# Nanobody against an AraC family regulator: a review of the interface

## The arginine at the center of the site

The most distinctive residue of this site is an arginine on one of the target's helices. It is long, positively charged and within reach of several parts of the binder at once, so it asks for both a negative partner and close nonpolar cover. The target is an AraC family transcriptional regulator from Bacillaceae, and the sequence used may be one domain of it. The binder is a nanobody of 118 residues. Structures and outcomes here were all computed by a structure prediction model; nobody measured binding in the laboratory.

Target sequence: MKLLIQEAANKSLPALKLVGFRVLCRSGEEYVEEIPKAVDQLFVQKSEIPHVVTSNGYYGVFMVDACHPDVDGYWVCMEVGEFGELPEGMEELTIPEQTYATITYQGPHTYIMKAYRELHDWISKKGCERLLNTWHLEKYSAFPSSDKHLDVELYDTIRRGVIDGK

Starting binder sequence: QVQLVESGGGLVQAGGSLRLSCAASRSTLSEYSIGWYRQAPGKQRELVADISTGSNTIYADSVKGRFTIARDNAKNTAYLQMNSLKPEDTAVYYCNALSRIRGTRELWGQGTQVTVSS

A model of the two together, with the target as the first chain:
Amino acid sequence: MKLLIQEAANKSLPALKLVGFRVLCRSGEEYVEEIPKAVDQLFVQKSEIPHVVTSNGYYGVFMVDACHPDVDGYWVCMEVGEFGELPEGMEELTIPEQTYATITYQGPHTYIMKAYRELHDWISKKGCERLLNTWHLEKYSAFPSSDKHLDVELYDTIRRGVIDGK
Amino acid sequence: QVQLVESGGGLVQAGGSLRLSCAASRSTLSEYSIGWYRQAPGKQRELVADISTGSNTIYADSVKGRFTIARDNAKNTAYLQMNSLKPEDTAVYYCNALSRIRGTRELWGQGTQVTVSS
Repeated sequence: MKLLIQEAANKSLPALKLVGFRVLCRSGEEYVEEIPKAVDQLFVQKSEIPHVVTSNGYYGVFMVDACHPDVDGYWVCMEVGEFGELPEGMEELTIPEQTYATITYQGPHTYIMKAYRELHDWISKKGCERLLNTWHLEKYSAFPSSDKHLDVELYDTIRRGVIDGK
Repeated sequence: QVQLVESGGGLVQAGGSLRLSCAASRSTLSEYSIGWYRQAPGKQRELVADISTGSNTIYADSVKGRFTIARDNAKNTAYLQMNSLKPEDTAVYYCNALSRIRGTRELWGQGTQVTVSS
């Protein structure tokens, strides 16, 4: 088993425009099965999406502790520079300008939670506040291959200005 | 409100064994990856063992071969079997549950003291 977890950092991003599929399941086990199917379908249909910014990877996006059913689920999306005609079955999603704690994980998909544990520990050590009921991102640098190896940058949303003010 | 409750800590002689338990009252642990952390006085908290929802395990090098993490989803409980204990294992041990798909929701216990005498 080989995995690499890079040092954490903070990063602010402008608003993101995303186009893709919303996956909504009743359990974590269903998400494990259904998210890969949605990613495969995104790969098949990505050429139908106008104004894609980068075509070699995708975003996974979710609302932490969602309090409204319209934002519940896991979204698999491409970033676009502007919205255009939607391919069949896809939806638009706008992520507001936010500040994140980020960490990069490279390794088997089965151990991604180790990277999240390291990111949460870093956030706590820096005295930052991790936000709930906000959009969080997973930025994948490539579509999946047969070896189930991930190369992903994880984005946990934190309160704006905390690190800057101190 | 306490989200996870650890038990099974205590005082033990070097070379001995303990089994820690972690139970949840308000959450279904089968949807979480379960981790055991420890924090010795004056040290940073460290992850010692993790078990995924699919029962894949990771261990810190310092405990590999001596500690075993397990889960019993029917009892909504996770365990850390600690064998061949050393004085360096002395710490407060914390149970942690983390779910990626539920927005990286994280649950913590209050901790249980493990003291290994030489």

Binder residues are numbered sequentially along the chain. The arginine is the target's Arg117. In the starting model, the binder's Asp50 (CDR2) formed a salt bridge with it, Asn96 (CDR3) hydrogen-bonded to it, and Leu47 and Leu98 lay against it. Further along CDR3, the binder's Arg100 reached the target's Glu138, and Thr104 sat near Phe62 and Tyr116.

## The far end of CDR3, near Phe62 and Tyr116

The first variant was Gly35Tyr + Thr104Tyr. The binder's Gly35, in CDR1, only brushed the target's Arg117. Thr104 touched Phe62 and Tyr116 and hydrogen-bonded to Arg130 through both its backbone and its side chain. The variant was predicted to bind much worse, and the starting design remained the parent sequence. The model did not place the complex reliably, so the contacts cannot explain the drop or divide it between the two tyrosines.

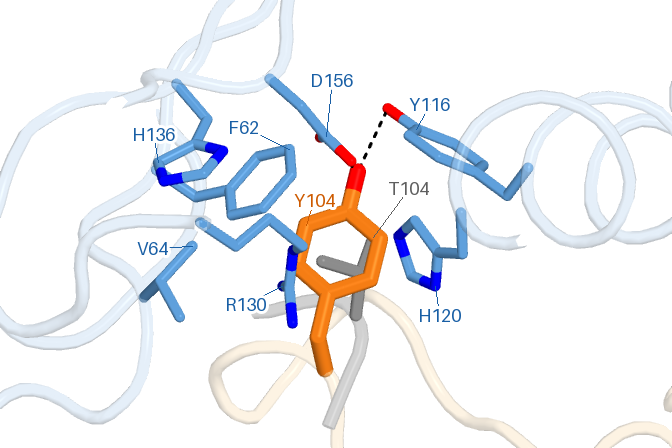
Close-up of Thr104Tyr near the target's Phe62, Tyr116 and Arg130, with the old side chain in gray, the new one in orange and target residues in blue. Here and below, any dashes link polar atoms that lie close in one sampled model; the description keeps to bonds found in a majority of the models.

The next variant made one change at the same position, Thr104Met, replacing a small polar side chain with a longer nonpolar one. It was predicted to bind better than the parent sequence and became the new parent. Met104 kept the contacts with Phe62 and Tyr116, although the hydrogen bonds to Arg130 were gone. Nearby, Leu98 now also met His120, and the backbone of Gly103 hydrogen-bonded to the backbone of Asp65. A likely reason is that a nonpolar side chain suits the aromatic surface of Phe62 and Tyr116.

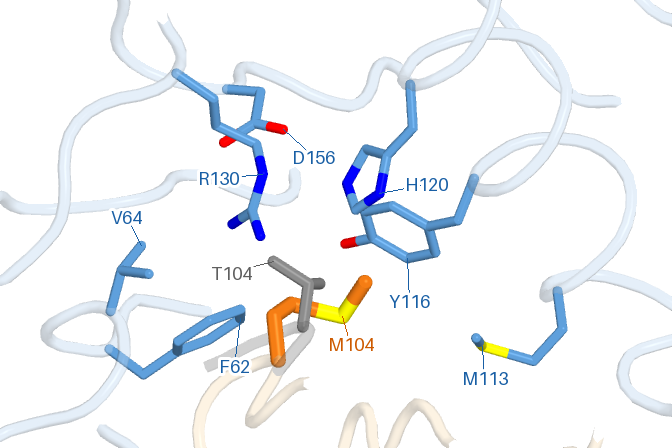
Close-up of Thr104Met beside the target's Phe62, Met113, Tyr116 and Arg130.

## Leu98 and Arg100 over the Met113 helix

Ser52Asn + Thr57Val + Leu98Tyr spanned two loops. In the parent sequence, Ser52 grazed the target's Thr110 and Thr57 grazed Tyr111, both from CDR2, while Leu98 was in firm contact with Met113, Arg117 and His120. The three changes together were predicted to be strongly deleterious, and none was kept. With no dependable model of the complex, the new contacts could not be read. Leu98 had the most contact to lose, but this variant alone could not assign the blame.

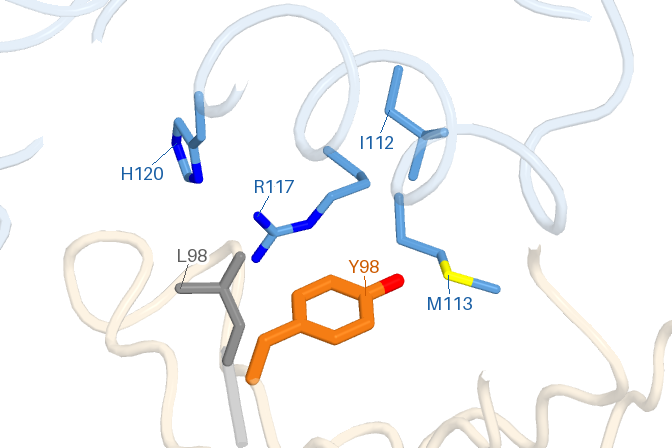
Close-up of Leu98Tyr facing the target's Met113, Arg117 and His120.

Leu98Ile + Arg100Ile followed. Leu98 had the contacts just described. Arg100 lay along Ile112, Met113 and Tyr116, formed a salt bridge with Glu138 and hydrogen-bonded to Tyr140. This pair, too, was predicted to bind much worse, and the parent sequence stood. Again the predicted arrangement was too uncertain to interpret in detail. Isoleucine has no charge to offer Glu138, which probably contributed, but the two changes were not separated.

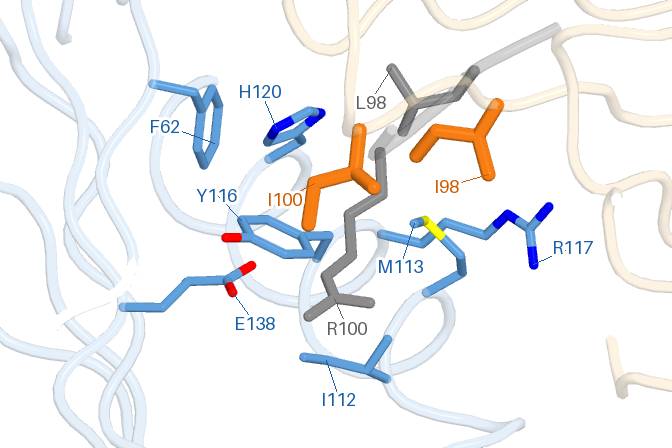
Close-up of Leu98Ile and Arg100Ile with the target's Ile112, Met113, Arg117 and Glu138.

## Asn96 and the Tyr31 side

Asn96Trp + Ile101Leu changed two more CDR3 residues. Asn96 hydrogen-bonded to the target's Arg117, and Ile101 rested on Gly28 and Tyr31. The variant was predicted to bind worse, so the parent sequence was retained. Trp96 lay against Arg117 and His120 and kept a hydrogen bond to Arg117 through its backbone. Leu101 reached Tyr31, Ile35 and Tyr74, and Met104 gained contact with His120. These contacts look richer, not poorer, and do not explain the result.

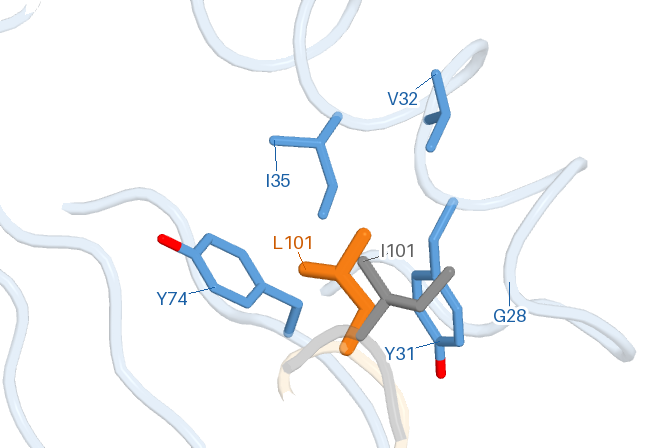
Close-up of Ile101Leu near the target's Gly28, Tyr31, Ile35 and Tyr74.

Asn56Asp + Ile101Thr + Arg102Met touched CDR2 and CDR3 together. Asn56 sat against the target's Tyr111, Ile101 covered Gly28 and Tyr31, and the Arg102 side chain hydrogen-bonded to the backbone of Arg26. The combination was predicted to be deleterious and was not carried forward. Asp56 still met Tyr111, Thr101 kept only Tyr31, and Met102 moved against Ser27 and Tyr31. Methionine cannot replace arginine's hydrogen bond, which may be part of the cost; the share of each change is unknown.

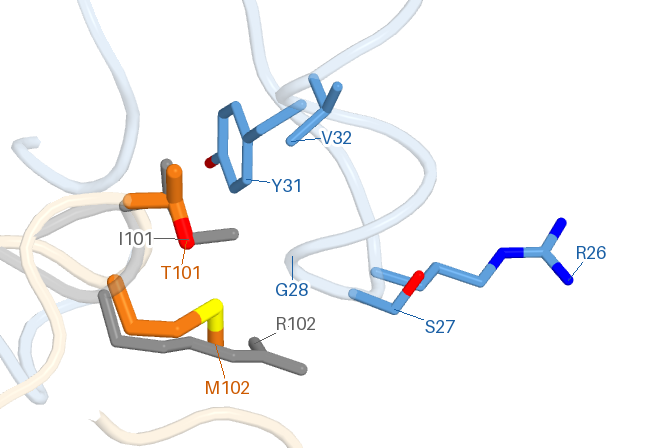
Close-up of Ile101Thr and Arg102Met near the target's Arg26, Ser27, Gly28 and Tyr31.

## From Tyr111 to Asp65

Gly35Asn + Ile58Trp + Leu98Thr came next. Gly35 skimmed Arg117, Ile58 in CDR2 sat on the target's Tyr111 and Lys114, and Leu98 held its place against Met113, Arg117 and His120. This variant was predicted to bind much worse, leaving the parent sequence as it was. The model could not settle on a binding arrangement. Threonine is smaller and more polar than leucine, a plausible handicap at position 98, but the other two changes may have mattered as much.

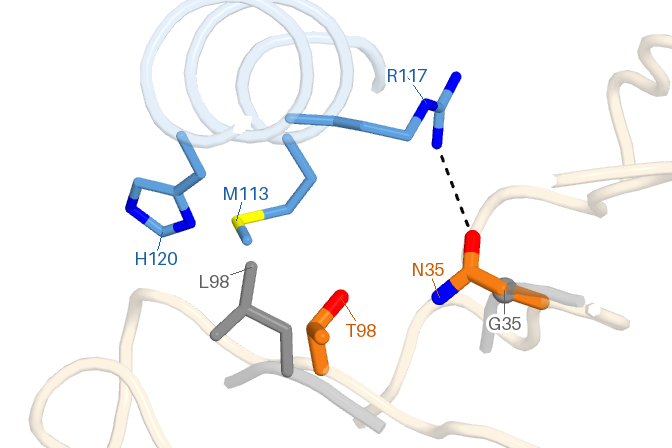
Close-up of Leu98Thr and Gly35Asn near the target's Met113, Arg117 and His120.

Ile58Leu + Ser99Arg + Glu106Asp was another three-part variant. Ile58 touched Tyr111 and Lys114, Ser99 had no lasting contact with the target, and Glu106 formed a salt bridge with Arg130. Together the changes were predicted to be beneficial, and all three passed into the new parent sequence. Leu58 kept both of its neighbors, Arg99 came only lightly near Met113, and Asp106 kept the salt bridge while adding a hydrogen bond to His120. Arg102 now hydrogen-bonded to the backbone of Cys25 and met Asp72, and Ile101 exchanged Gly28 for Tyr74. Arg100 lost its hydrogen bond to Tyr140. The added polar contacts may have helped, but no single change can be credited.

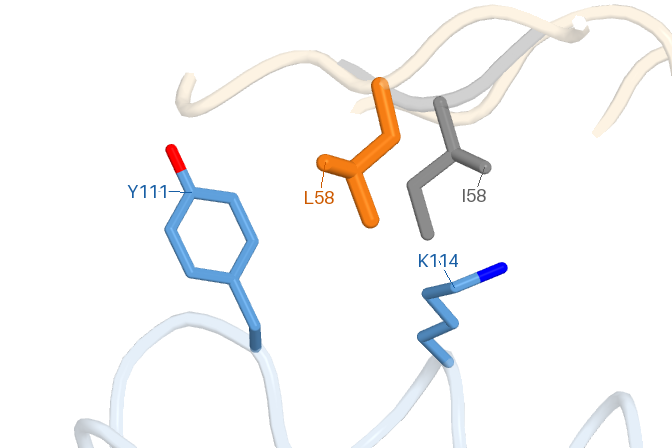
Close-up of Ile58Leu against the target's Tyr111 and Lys114.

Gly103Thr was a single change at a residue whose backbone hydrogen-bonded to the backbone of the target's Asp65. It was predicted to bind much worse, and Gly103 stayed. Thr103 lost that bond and merely skirted Val64. Arg102 also lost its salt bridge with Asp72 and its hydrogen bond to the backbone of Cys25, while Arg100 regained Tyr140 and Met104 met His120. The lost charge pairing at Asp72 probably outweighed those gains.

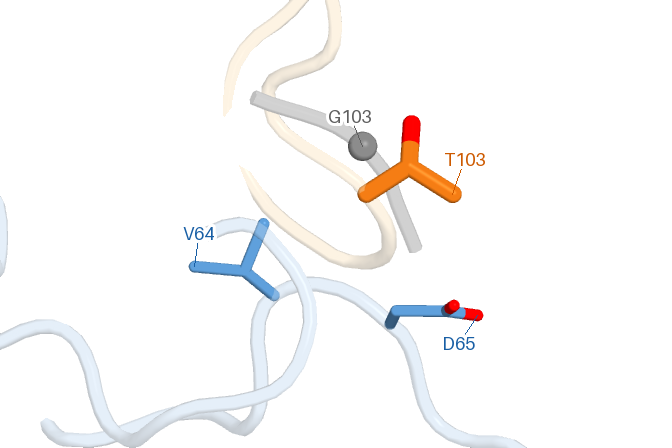
Close-up of Gly103Thr beside the target's Val64 and Asp65.

## Around Arg117

Gly35Phe + Leu98Ile placed two changes close to the central arginine. Gly35 made only slight contact with Arg117, whereas Leu98 covered Met113, Arg117 and His120. The pair was predicted to be strongly deleterious, and the parent sequence was unchanged. Phe35 pressed on Lys114 and Arg117, while Ile98 met Met113, Tyr116 and His120. The binder's Tyr37 gained contact with Arg117 and Asp50 paired with Lys114, but Ser33 lost its hydrogen bonds to Arg117. The bulk of phenylalanine may have disturbed this crowded spot, though the two effects cannot be separated.

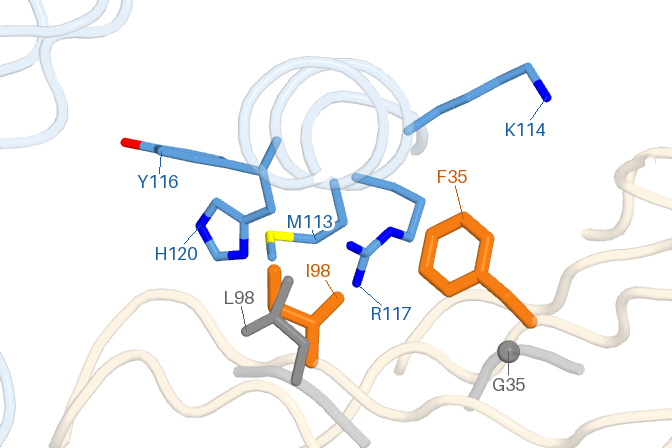
Close-up of Leu98Ile and Gly35Phe around the target's Met113, Lys114, Arg117 and His120.

Asp50Ala tested the salt bridge between the binder's Asp50 and the target's Arg117 by itself. It was predicted to bind much worse, so Asp50 was retained. Ala50 scarcely reached Arg117. Contacts of Arg102 with Asp72, and of Gly103 and Arg105 with Asp65, were also lost, although Arg100 regained its hydrogen bond to Tyr140. The simplest inference is that Arg117 needs the negative charge that alanine lacks.

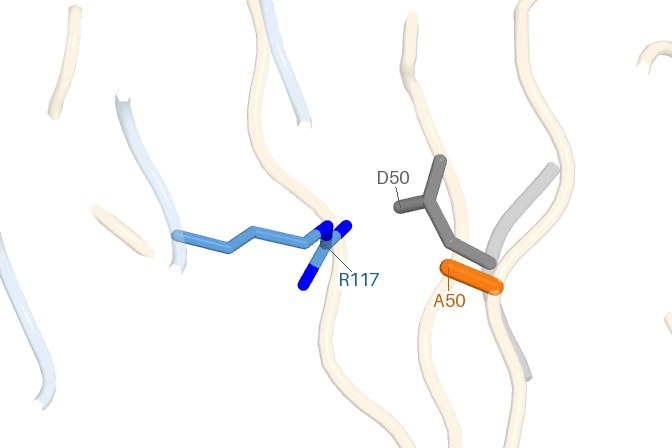
Close-up of Asp50Ala facing the target's Arg117.

Leu98Tyr then appeared alone, replacing the leucine that covered Met113, Arg117 and His120. It was predicted to be strongly deleterious, and Leu98 remained in the parent sequence. No reliable new contacts could be drawn from the model, but the change was damaging without any partner. Tyrosine is bulkier and carries a polar hydroxyl, so it probably suits this nonpolar contact poorly.

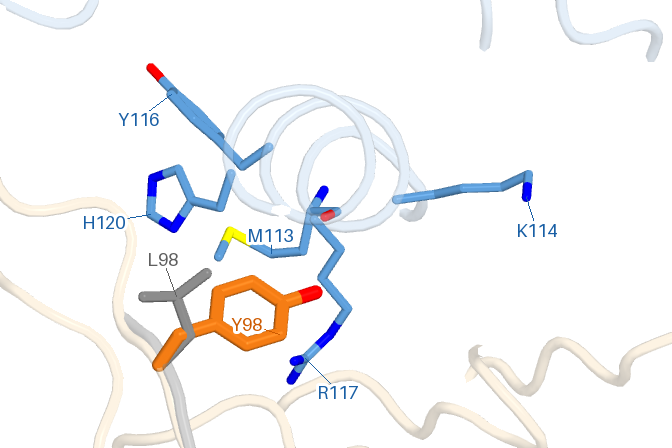
Leu98Tyr laid onto the earlier design's pose, near the target's Met113, Tyr116, Arg117 and His120.

## Glu138, Val64 and the middle of CDR3

Arg100His changed the residue that lay along the target's Ile112, Met113 and Tyr116 and formed a salt bridge with Glu138. The variant was predicted to bind much worse, and Arg100 was kept. His100 retained Met113 and a hydrogen bond to Glu138, but not the contacts with Ile112 and Tyr116 or the salt bridge. Contacts at Asp65 and Asp72 were lost as well. Histidine is shorter and less reliably charged than arginine, which fits the loss.

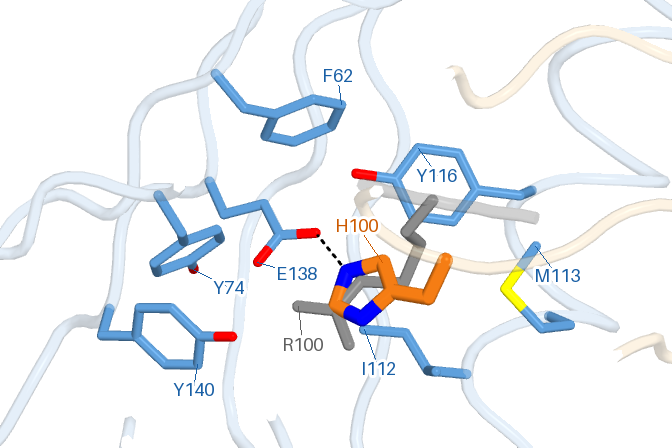
Close-up of Arg100His near the target's Ile112, Met113, Tyr116 and Glu138.

Gly103Asn + Arg105Ile altered two neighboring parts of CDR3. The Gly103 backbone was hydrogen-bonded to that of Asp65, and Arg105 formed a salt bridge with the same target residue. The pair was predicted to bind better, and both changes entered the new parent sequence. Asn103 made its backbone hydrogen bond with Val64 instead, and Ile105 settled against Val64 and Leu132. Leu58 reached Leu3, Ile101 reached Phe62, and Arg100 regained Tyr140, while Asp106 lost its salt bridge with Arg130. Nonpolar contact from Ile105 may have repaid the lost charge pair, but the benefit belongs to the two changes jointly.

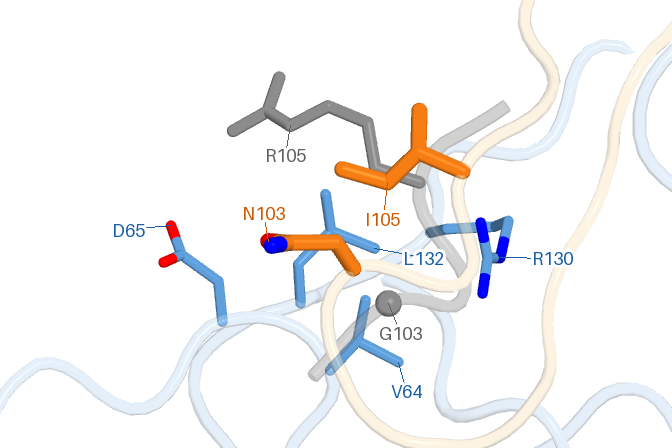
Close-up of Arg105Ile and Gly103Asn near the target's Val64, Asp65 and Leu132.

Arg99Pro replaced a side chain that had only marginal contact with the target's Met113. It was predicted to bind much worse, and Arg99 stayed. Pro99 touched Met113 just as lightly, but the whole binding pose shifted: Ser33 lost Met113 and a hydrogen bond to Arg117, and Asn56 lost Thr110. Proline restricts the backbone, so a change in loop shape is a likelier cause than the contact at position 99 itself.

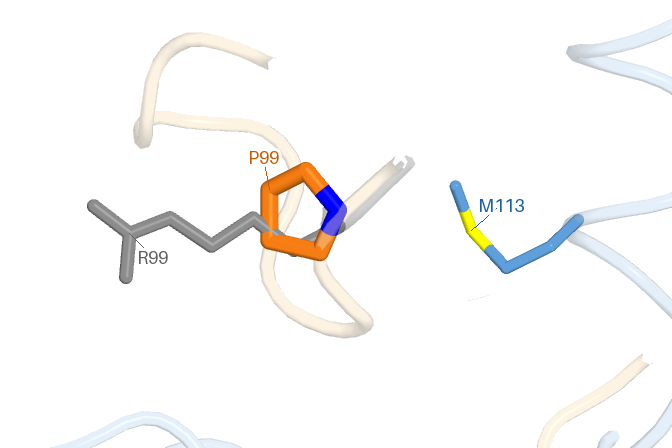
Close-up of Arg99Pro near the target's Met113.

Asn103Leu returned to the residue whose backbone hydrogen-bonded to the backbone of Val64. It was predicted to be deleterious, and Asn103 was kept. Leu103 had no lasting contact with the target. Arg100 lost Tyr140 and Met104 lost Val64, although the backbone of Arg102 formed a new hydrogen bond with that of Asp65. The nonpolar side chain found no surface to cover, which may explain why it brought no gain.

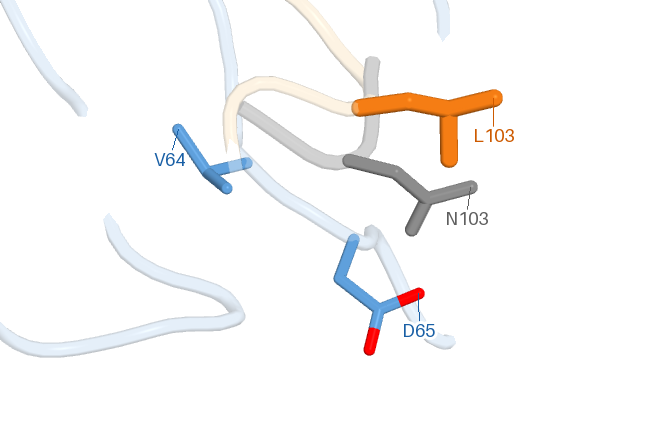
Close-up of Asn103Leu beside the target's Val64 and Asp65.

## The final design

The best design was therefore the parent sequence that carried Ile58Leu, Ser99Arg, Gly103Asn, Thr104Met, Arg105Ile and Glu106Asp. It was predicted to bind much better than the starting design.

Final binder sequence: QVQLVESGGGLVQAGGSLRLSCAASRSTLSEYSIGWYRQAPGKQRELVADISTGSNTLYADSVKGRFTIARDNAKNTAYLQMNSLKPEDTAVYYCNALRRIRNMIDLWGQGTQVTVSS

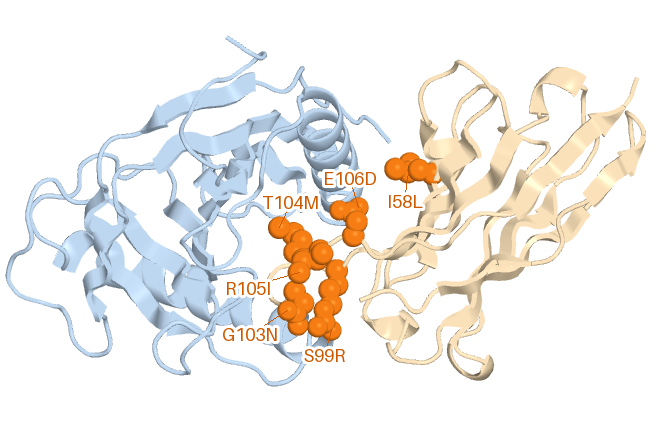
The whole final complex, with the target in pale blue, the binder in pale orange and the side chains that differ from the start as orange spheres.

## What this target wants from a binder

The predictions favored a negative charge at position 50 to pair with the target's Arg117, leucine at 98 over Met113, Arg117 and His120, and arginine at 100 to combine nonpolar contact with a salt bridge to Glu138. Alanine at 50, tyrosine at 98 and histidine at 100 were each damaging alone. Isoleucine and threonine at 98 also did poorly, but only in company with other changes.

Methionine at 104 was favored over threonine beside Phe62 and Tyr116. Isoleucine at 105, against Val64 and Leu132, was favored only as a partner of Asn103. Position 103 seemed to depend on its backbone contact, and neither threonine nor leucine served there. Arginine at 99 was preferable to proline, despite its slight contact.

Larger residues at Gly35 are best avoided, though they were never tried alone. Leucine at 58 and aspartate at 106 are reasonable choices whose separate value remains open, and the evidence at 96, 101 and 102 is equally mixed. Overall, the predictions favored charge where it meets Arg117 and Glu138, nonpolar side chains over the greasy patches, and caution with anything that might reshape CDR3.